The target is thiamine-phosphate synthase from Campylobacter.

Target sequence, possibly a single domain: MNLSFYLVASKDKLSEEKFLNILKEAVKGGVCVIQLREKNLCARDFYKLAMRVKALCDELKTTLIINDRVDIALAVNACGVHLGQDDLPLKEARKLLGNEKIIGISTKTKEQIDEACKFGATYVGCGAIYKSLTKDSSVIGLKGLNELTSHIKEKKYSLKTVAIGGIKDENILSFKGMFVNSLAFSSAIMQSENVYQTCLDIKNKLEAVLSR

Starting nanobody, numbered sequentially along the chain: QVQLVESGGGLVQAGGSLRLSCAVSGRTSNIWRIGWFRQAPGKEREFVATILWINGYTLYADSVKGRFTISRDTAKNMVFLQMNSLKIEDTALYYCAVGVKNTGYIEVDPSDMDYWGQGTQVTVSS

The two are predicted to dock like this:
């Protein structure tokens, strides 16, 4: 599974057409995973949007992850889900999704990493790295990230890591040497004037930082 | 149907090392875990080691912890058991097994496994 360039996307106030075009341009620019995140849509509207995003991701051969909603992920046959520590427990989500679907789990501690691995997570999100207006979450910083990724290495887990929270073009190079598999972006891409070019620039920096 | 073929068993002196292999074929898309079990003469089949297929999480029986290492090659659908510092009491018929049921735990009993190989003999001599 290649998750090196991870986009967390919300439609917000955009038209559906504009939103889908942003996703298409992001994938052309190198994004390989899209997480669809909608905290304020009713289930029916989220399902309708997820169906449209799924169709686009299938056309572009891009991995689609649904945030929180295991039921929506099943209904649209997404590639998987991403869950927080207050969402449906990982054990239960794995039972519902089966053995092959992707499950990502947000983590902040070594103990949460161990639990994620024990109960069959595919990857872990490690964050927030920096403060972000998009998500109200406590910050672990680069030091906290390094503690988590070093723990995974010491334990010899095959678990993949995604750094998330406040990541922008200007802070990508700070991740060099952090032993992280992926960086996740949101507003840096979603609010860009030229999504394709922004993603190309990010991709080039990711290759320098994640070259292993 | 899942087919399992163990290899690499044999005779080894105490303190020696041996590496077992398990080739998995057939319908492999729904594998949850793969494990090694063993059965000594006159005893019940017991858990040795297991690996969770999706993320590589491992669990070992206390009797082998630190001496045995389970690993996998997902591209080749292979699982290995590296056995170091072998003891006479490690003498047994070693089985590879596949579980497809997702119990949400990695704790392993023979009854949790769905498909079994025919076994490979490991004999440790003094």
């Amino acid at each position: 599974m290649n998750l090196s360039f991870y986009l967390v996307a919300s439609k917000d106030k955009l038209s559906e057409e504009k939103f889908l075009n942003i996703l298409k341009e992001a994938v052309k620019g190198g994004v390989c995973v899209i997480q669809l995140r909608e905290k304020n849509l009713c289930a029916r509207d989220f399902y309708k949007l997820a169906m449209r995003v799924k169709a686009l991701c299938d056309e572009l051969k891009t991995t689609l992850i649904i945030n929180d909603r295991v039921d929506i992920a099943l209904a649209v046959n997404a590639c998987g889900v991403h869950l927080g520590q207050d969402d449906l427990p990982l054990k239960e989500a794995r039972k519902l999704l089966g053995n092959e679907k992707i499950i990502g789990i947000s983590t902040k501690t070594k103990e949460q990493i161990d639990e994620a691995c024990k109960f069959g997570a595919t990857y872990v999100g490690c964050g927030a790295i920096y403060k972000s207006l998009t998500k109200d979450s406590s910050v672990i910083g680069l030091k906290g990230l390094n503690e988590l990724t070093s723990h995974i290495k010491e334990k010899k887990y095959s678990l993949k890591t995604v750094a998330i929270g406040g990541i922008k073009d200007e802070n990508i190079l700070s991740f060099k040497g952090m032993f992280v598999n992926s960086l996740a972006f949101s507003s840096a891409i979603m609010q860009s004037e030229n999504v394709y070019q922004t993603c190309l620039d990010i991709k080039n920096k990711l290759e320098a930082v994640l070259s292993r | 149907q899942v087919q399992l073929v163990e290899s690499g068993g044999g005779l080894v002196q105490a303190g020696g090392s041996l590496r077992l292999s398990c080739a998995v074929s057939g319908r492999t898309s729904n594998i949850w875990r793969i494990g090694w079990f063993r059965q000594a003469p006159g005893k019940e089949r017991e858990f040795v080691a297991t690996i969770l297929w999706i993320n590589g999480y491992t669990l070992y029986a206390d009797s082998v912890k630190g001496r045995f290492t389970i690993s996998r090659d997902t591209a080749k659908n292979m699982v290995f058991l590296q056995m170091n510092s072998l003891k006479i009491e490690d003498t047994a018929l070693y089985y590879c097994a596949v579980g497809v049921k997702n119990t949400g735990y990695i704790e392993v009993d023979p009854s949790d496994m769905d498909y079994w190989g025919q076994g490979t003999q490991v004999t440790v001599s003094s």

All structures and changes in binding described here are predicted computationally, not measured.

## Ser29Arg/Leu52Tyr

Ser29Arg/Leu52Tyr leaves the modelled interaction about as strong as in the starting design, and neither change is kept. In CDR1, Arg29 forms a salt bridge with target Glu100, which serine only grazes. In CDR2, Tyr52 rests against target Lys118 and hydrogen bonds to its backbone. Packing shifts elsewhere, and the loss of binder Ile54's contact with target Gly120 and binder Tyr57's with target Tyr157 may offset the gains.

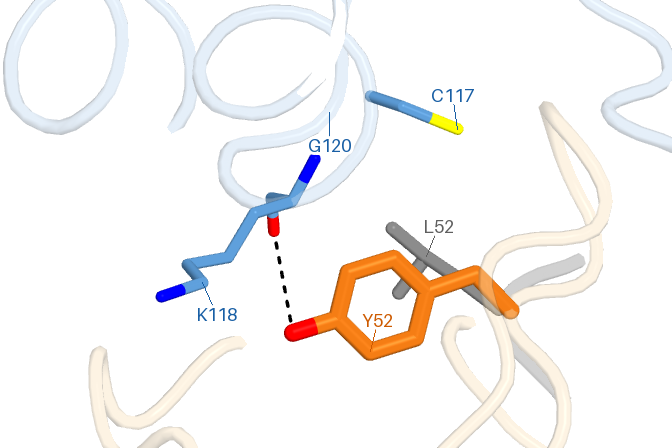
Leu52Tyr, with the old side chain gray, the new one orange, and target Cys117, Lys118 and Gly120 blue. Each close-up shows one of several predicted models, with close polar atoms joined by dashes; the text counts only contacts that most of the models share.

## Tyr57Phe/Tyr105Phe

The calculation favors Tyr57Phe/Tyr105Phe, which becomes the best design so far. Both rings shed a hydroxyl and keep their packing: Phe57 in CDR2 against target Cys117, Lys118 and Tyr157, and Phe105 in CDR3 against target Lys91 and Phe119. The hydrogen bond to Lys91 disappears, while binder Asn30 and Asn102 gain contacts with target Asn99. The rings seem to matter more than their hydroxyls, though neither change can be credited alone.

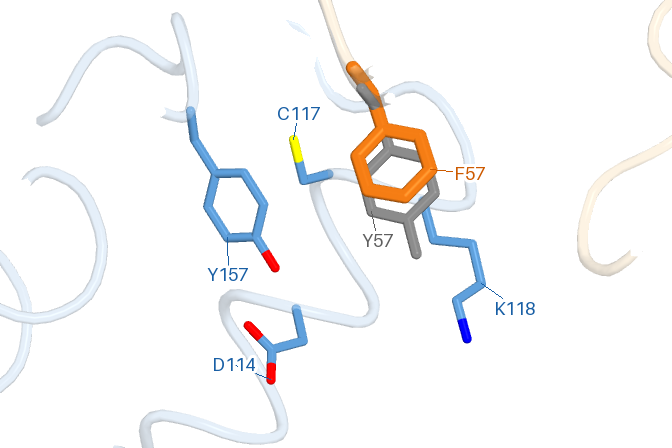
Tyr57Phe beside target Asp114, Cys117, Lys118 and Tyr157.

## Leu52Arg

With Leu52Arg the modelled interaction gets far weaker, so leucine stays. Leu52 lightly brushes target Cys117, Lys118 and Gly120, whereas the mutant cannot be placed reliably on the target. Since bulky tyrosine is tolerated here in the first mutant, a positive charge near Lys118 is a likelier cause than size alone.

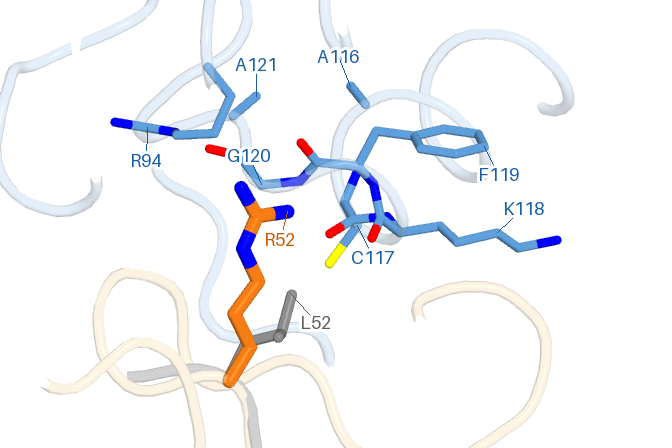
Leu52Arg overlaid on the earlier pose, near target Cys117, Lys118 and Gly120.

## Phe105Met

Phe105Met is disfavored by the calculation and is dropped. The phenyl ring lies against target Lys91 and Phe119, but methionine finds no lasting contact. Hydrophobicity alone appears insufficient: a flat, rigid ring probably fits these neighbors better than a flexible chain.

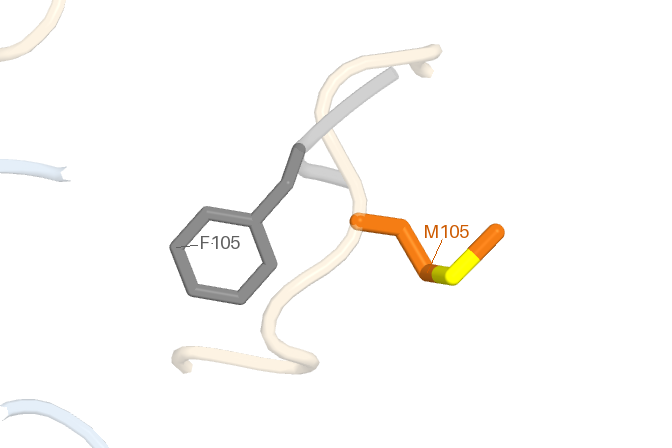
Phe105Met, with the earlier binder overlaid on the new pose.

## Gly56Asp

Gly56Asp makes essentially no difference to predicted binding, and glycine is retained. This CDR2 position goes from skimming target Ser158 to packing against it and hydrogen bonding with it, while binder Asn30 loses its packing on target Asn99. The new bond may only repay the cost of taking water away from aspartate.

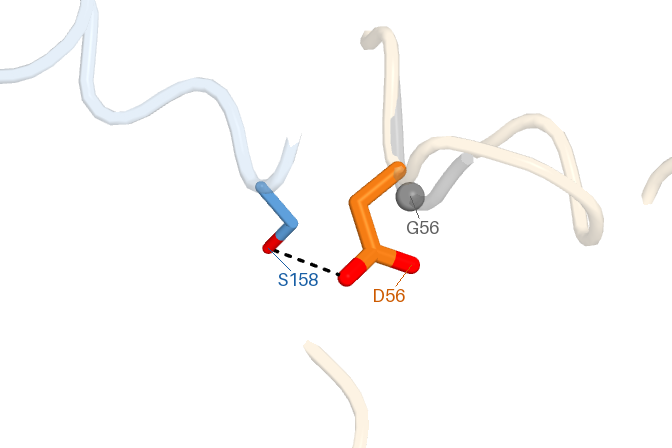
Gly56Asp next to target Ser158.

## Ile106Asp

Ile106Asp strengthens the modelled interaction and is carried forward. Isoleucine at this CDR3 position has no stable partner, whereas aspartate forms a salt bridge with target Lys118. That charge pairing probably explains the gain, which comes even though binder Asn102 loses contacts with target Arg94 and Asn99.

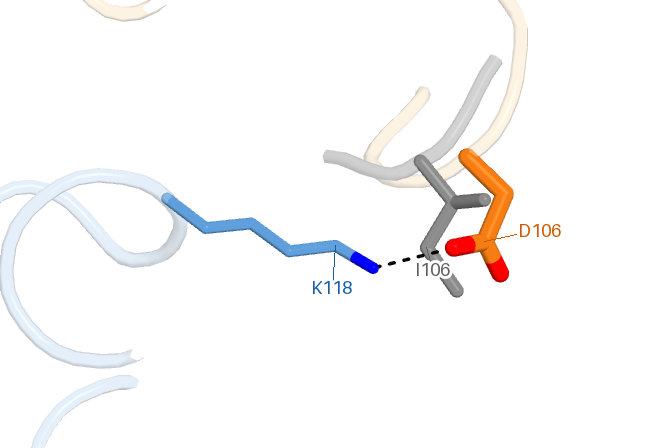
Ile106Asp next to target Lys118.

## Asn30Asp/Phe57Leu

The calculation strongly disfavors Asn30Asp/Phe57Leu, and both changes are discarded. In the best design so far, binder Asn30 hydrogen bonds to target Asn99 through backbone and side chain, and binder Phe57 covers target Cys117, Lys118 and Tyr157. The mutant yields no trustworthy complex. Aspartate lacks the amide's hydrogen bond donor and leucine lacks the ring's broad face, so either could be responsible.

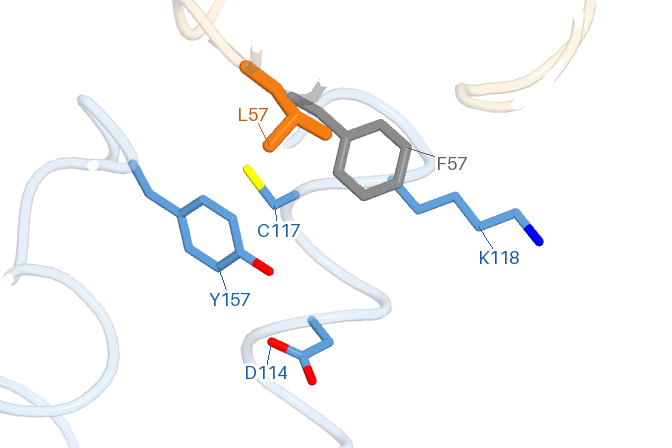
Phe57Leu with target Asp114, Cys117, Lys118 and Tyr157.

## Ser29His/Asn55Phe

Ser29His/Asn55Phe makes the modelled interaction much weaker and is set aside. Beforehand, binder Ser29 hydrogen bonds to target Glu100, and Asn55 in CDR2 bonds to the backbone of target Cys117, Ala121 and Ser158. The mutant's placement is uncertain. Phenylalanine cannot reproduce asparagine's side-chain bonds and may crowd the site, making it the likelier cause, although histidine could contribute.

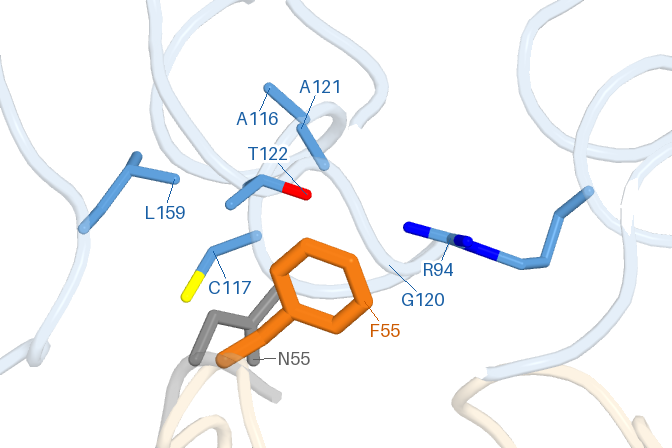
Asn55Phe overlaid on the earlier pose, among target Cys117, Gly120, Ala121 and Leu159.

## Phe57Arg/Phe105Trp

Predicted binding falls sharply with Phe57Arg/Phe105Trp, so both phenylalanines remain. No dependable binding geometry emerges. Arginine would replace a ring lying on target Lys118 with a like charge, and tryptophan may be too large for the spot beside target Lys91 and Phe119. The two effects cannot be separated.

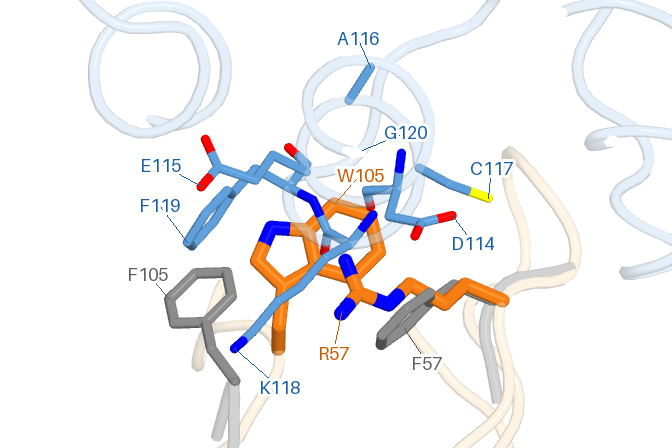
Phe57Arg/Phe105Trp overlaid on the earlier pose, along target Asp114 to Gly120.

## Phe57Tyr/Asn102Val

The modelled interaction gets stronger with Phe57Tyr/Asn102Val, now the best design so far. Where Asn102 in CDR3 hardly reaches the target, valine settles against target Arg94, Lys95, Gly98 and Asn99, plausibly using the hydrocarbon stems of the basic side chains. Binder Phe105 gains target Lys95, and binder Asn55 adds a backbone bond to target Ser158.

The restored Tyr57 keeps target Cys117 and Lys118 but loses Tyr157, and binder Asn30 gives up its side-chain bond to target Asn99. The contacts point to valine as the main contributor, but it is not tested alone.

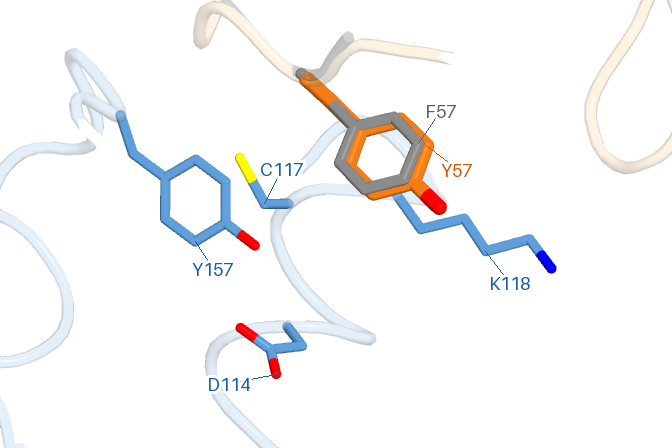
Phe57Tyr beside target Asp114, Cys117, Lys118 and Tyr157.

## Gly56Glu/Phe105Gln

Gly56Glu/Phe105Gln is heavily disfavored by the calculation and goes no further. Gln105 abandons the ring's packing on target Lys91, Lys95 and Phe119 and merely grazes Lys118. Glu56 hydrogen bonds to target Ser158, but binder Asn55 loses its own bonds to that serine and its packing on target Cys117. Given that aspartate is tolerated at 56, the missing ring is the stronger suspect, though glutamate may also disturb CDR2.

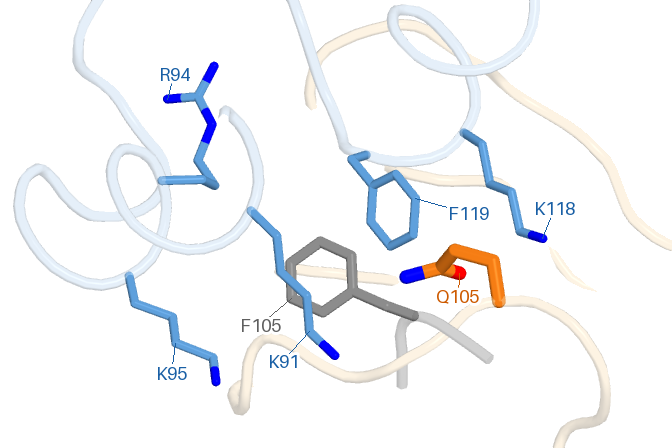
Phe105Gln with target Lys91, Lys95, Lys118 and Phe119.

## Trp32Val/Asp106Gln

Trp32Val/Asp106Gln greatly weakens the modelled interaction and is rejected. Trp32 in CDR1 spans target Arg94 and Asn99, while the smaller valine reaches only Asn99. Neutral Gln106 still touches target Lys118 but cannot form the salt bridge. Binder Asn55, Val100 and Phe105 also lose contacts, suggesting that the pair of changes loosens the wider interface.

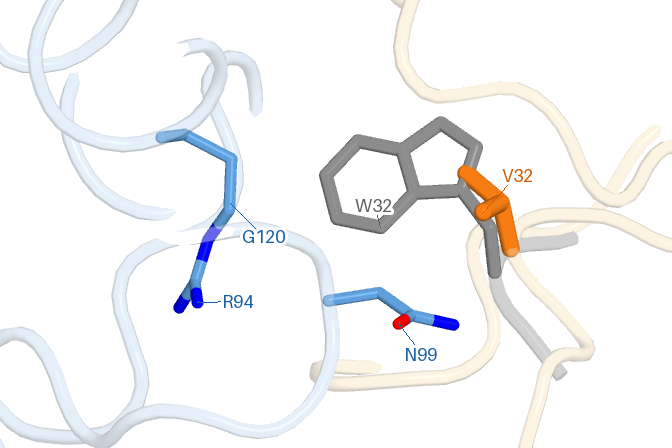
Trp32Val near target Arg94, Asn99 and Gly120.

## Tyr57Val

On its own, Tyr57Val gives a far weaker modelled interaction, and tyrosine is kept. The ring lies across target Cys117 and Lys118; with valine, no convincing complex is found. A short, branched side chain probably cannot cover the helix surface that tyrosine and phenylalanine both reach.

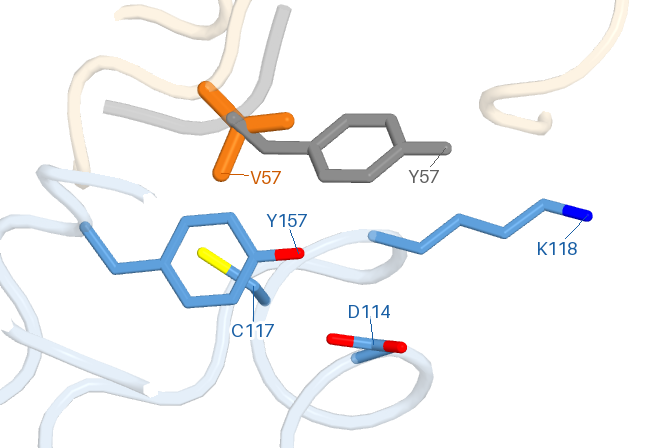
Tyr57Val with target Asp114, Cys117, Lys118 and Tyr157.

## Val102Asn/Phe105Tyr

The calculation disfavors Val102Asn/Phe105Tyr, a return to two starting residues, and the best design so far stands. Asn102 makes only glancing contact with target Arg94, Lys95 and Asn99, where valine packs. Tyr105 holds on to target Lys91 and Phe119 but loses Lys95. This patch appears to prefer nonpolar partners, though each change's share is unknown.

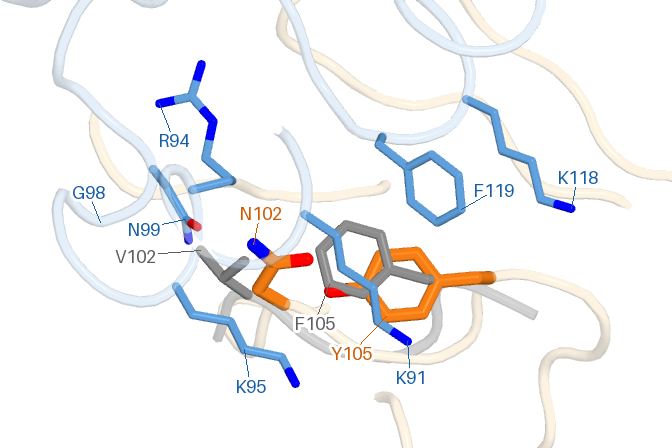
Val102Asn/Phe105Tyr among target Lys91, Arg94, Lys95, Asn99 and Phe119.

## Asn30Arg/Gly56Ser

With Asn30Arg/Gly56Ser, predicted binding holds roughly level, and the mutant is not adopted. Arg30 keeps the hydrogen bond to target Asn99, which uses the binder's backbone and so need not depend on asparagine. Ser56 adds a hydrogen bond to target Ser158, again without evident benefit.

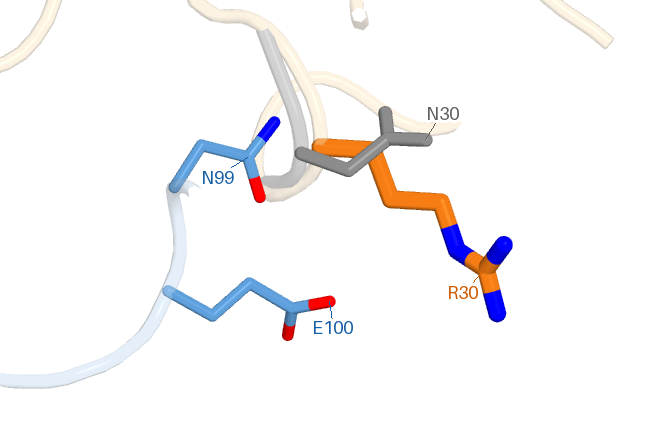
Asn30Arg beside target Asn99 and Glu100.

## Asn30Glu/Asn55Ile

For Asn30Glu/Asn55Ile the modelled interaction is far weaker, and neither change is retained. The mutant has no well-defined position on the target. Isoleucine cannot make Asn55's side-chain bonds to the backbone of target Cys117 and Ala121. Glutamate at 30, where the binder's backbone meets target Asn99, might also be repelled by neighboring Glu100.

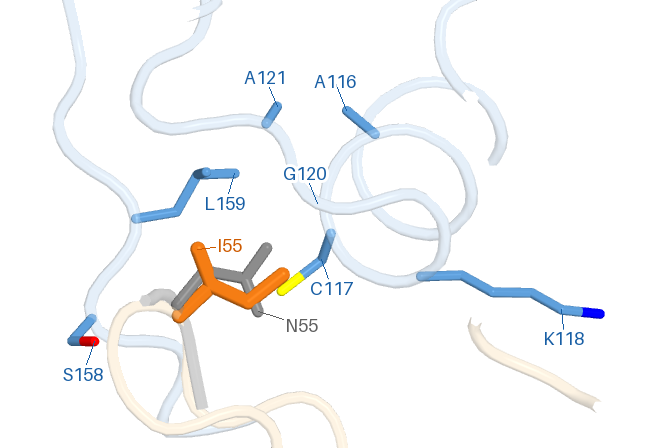
Asn55Ile overlaid on the earlier pose, near target Cys117, Ala121 and Ser158.

## The resulting design

The best design overall is the Phe57Tyr/Asn102Val mutant, which differs from the start by Asn102Val/Tyr105Phe/Ile106Asp, all in CDR3. The calculation strongly favors it over the starting nanobody, and its interface is predicted with moderate confidence.

Final sequence: QVQLVESGGGLVQAGGSLRLSCAVSGRTSNIWRIGWFRQAPGKEREFVATILWINGYTLYADSVKGRFTISRDTAKNMVFLQMNSLKIEDTALYYCAVGVKVTGFDEVDPSDMDYWGQGTQVTVSS

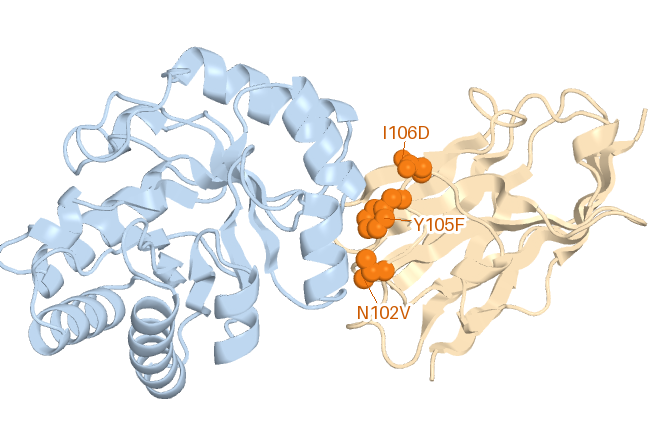
The final complex, with the target pale blue, the binder pale orange, and side chains that differ from the start as orange spheres.

## What this target wants

The predictions favor nonpolar packing against the target's lysine-rich helices, plus a well-placed negative charge. In CDR3, that means a compact valine at 102 against target Arg94 and Lys95, phenylalanine at 105 against target Lys91, Lys95 and Phe119, and aspartate at 106 paired with target Lys118.

They also favor keeping tyrosine or phenylalanine at binder position 57, over target Cys117 and Lys118. Binder Asn55, whose small amide bonds to the target's backbone, and binder Trp32, which spans target Arg94 and Asn99, look important too, although both are changed only in pairs. The backbones of binder residues 30 and 100 further anchor target Asn99.

The calculations argue against arginine at binder position 52 and against removing the ring at 57 or 105. With less certainty, they also discourage tryptophan at 105, hydrophobic residues at 55 and acidic residues at 30. Mutants that add polar contacts from binder positions 29 or 56 show no predicted gain.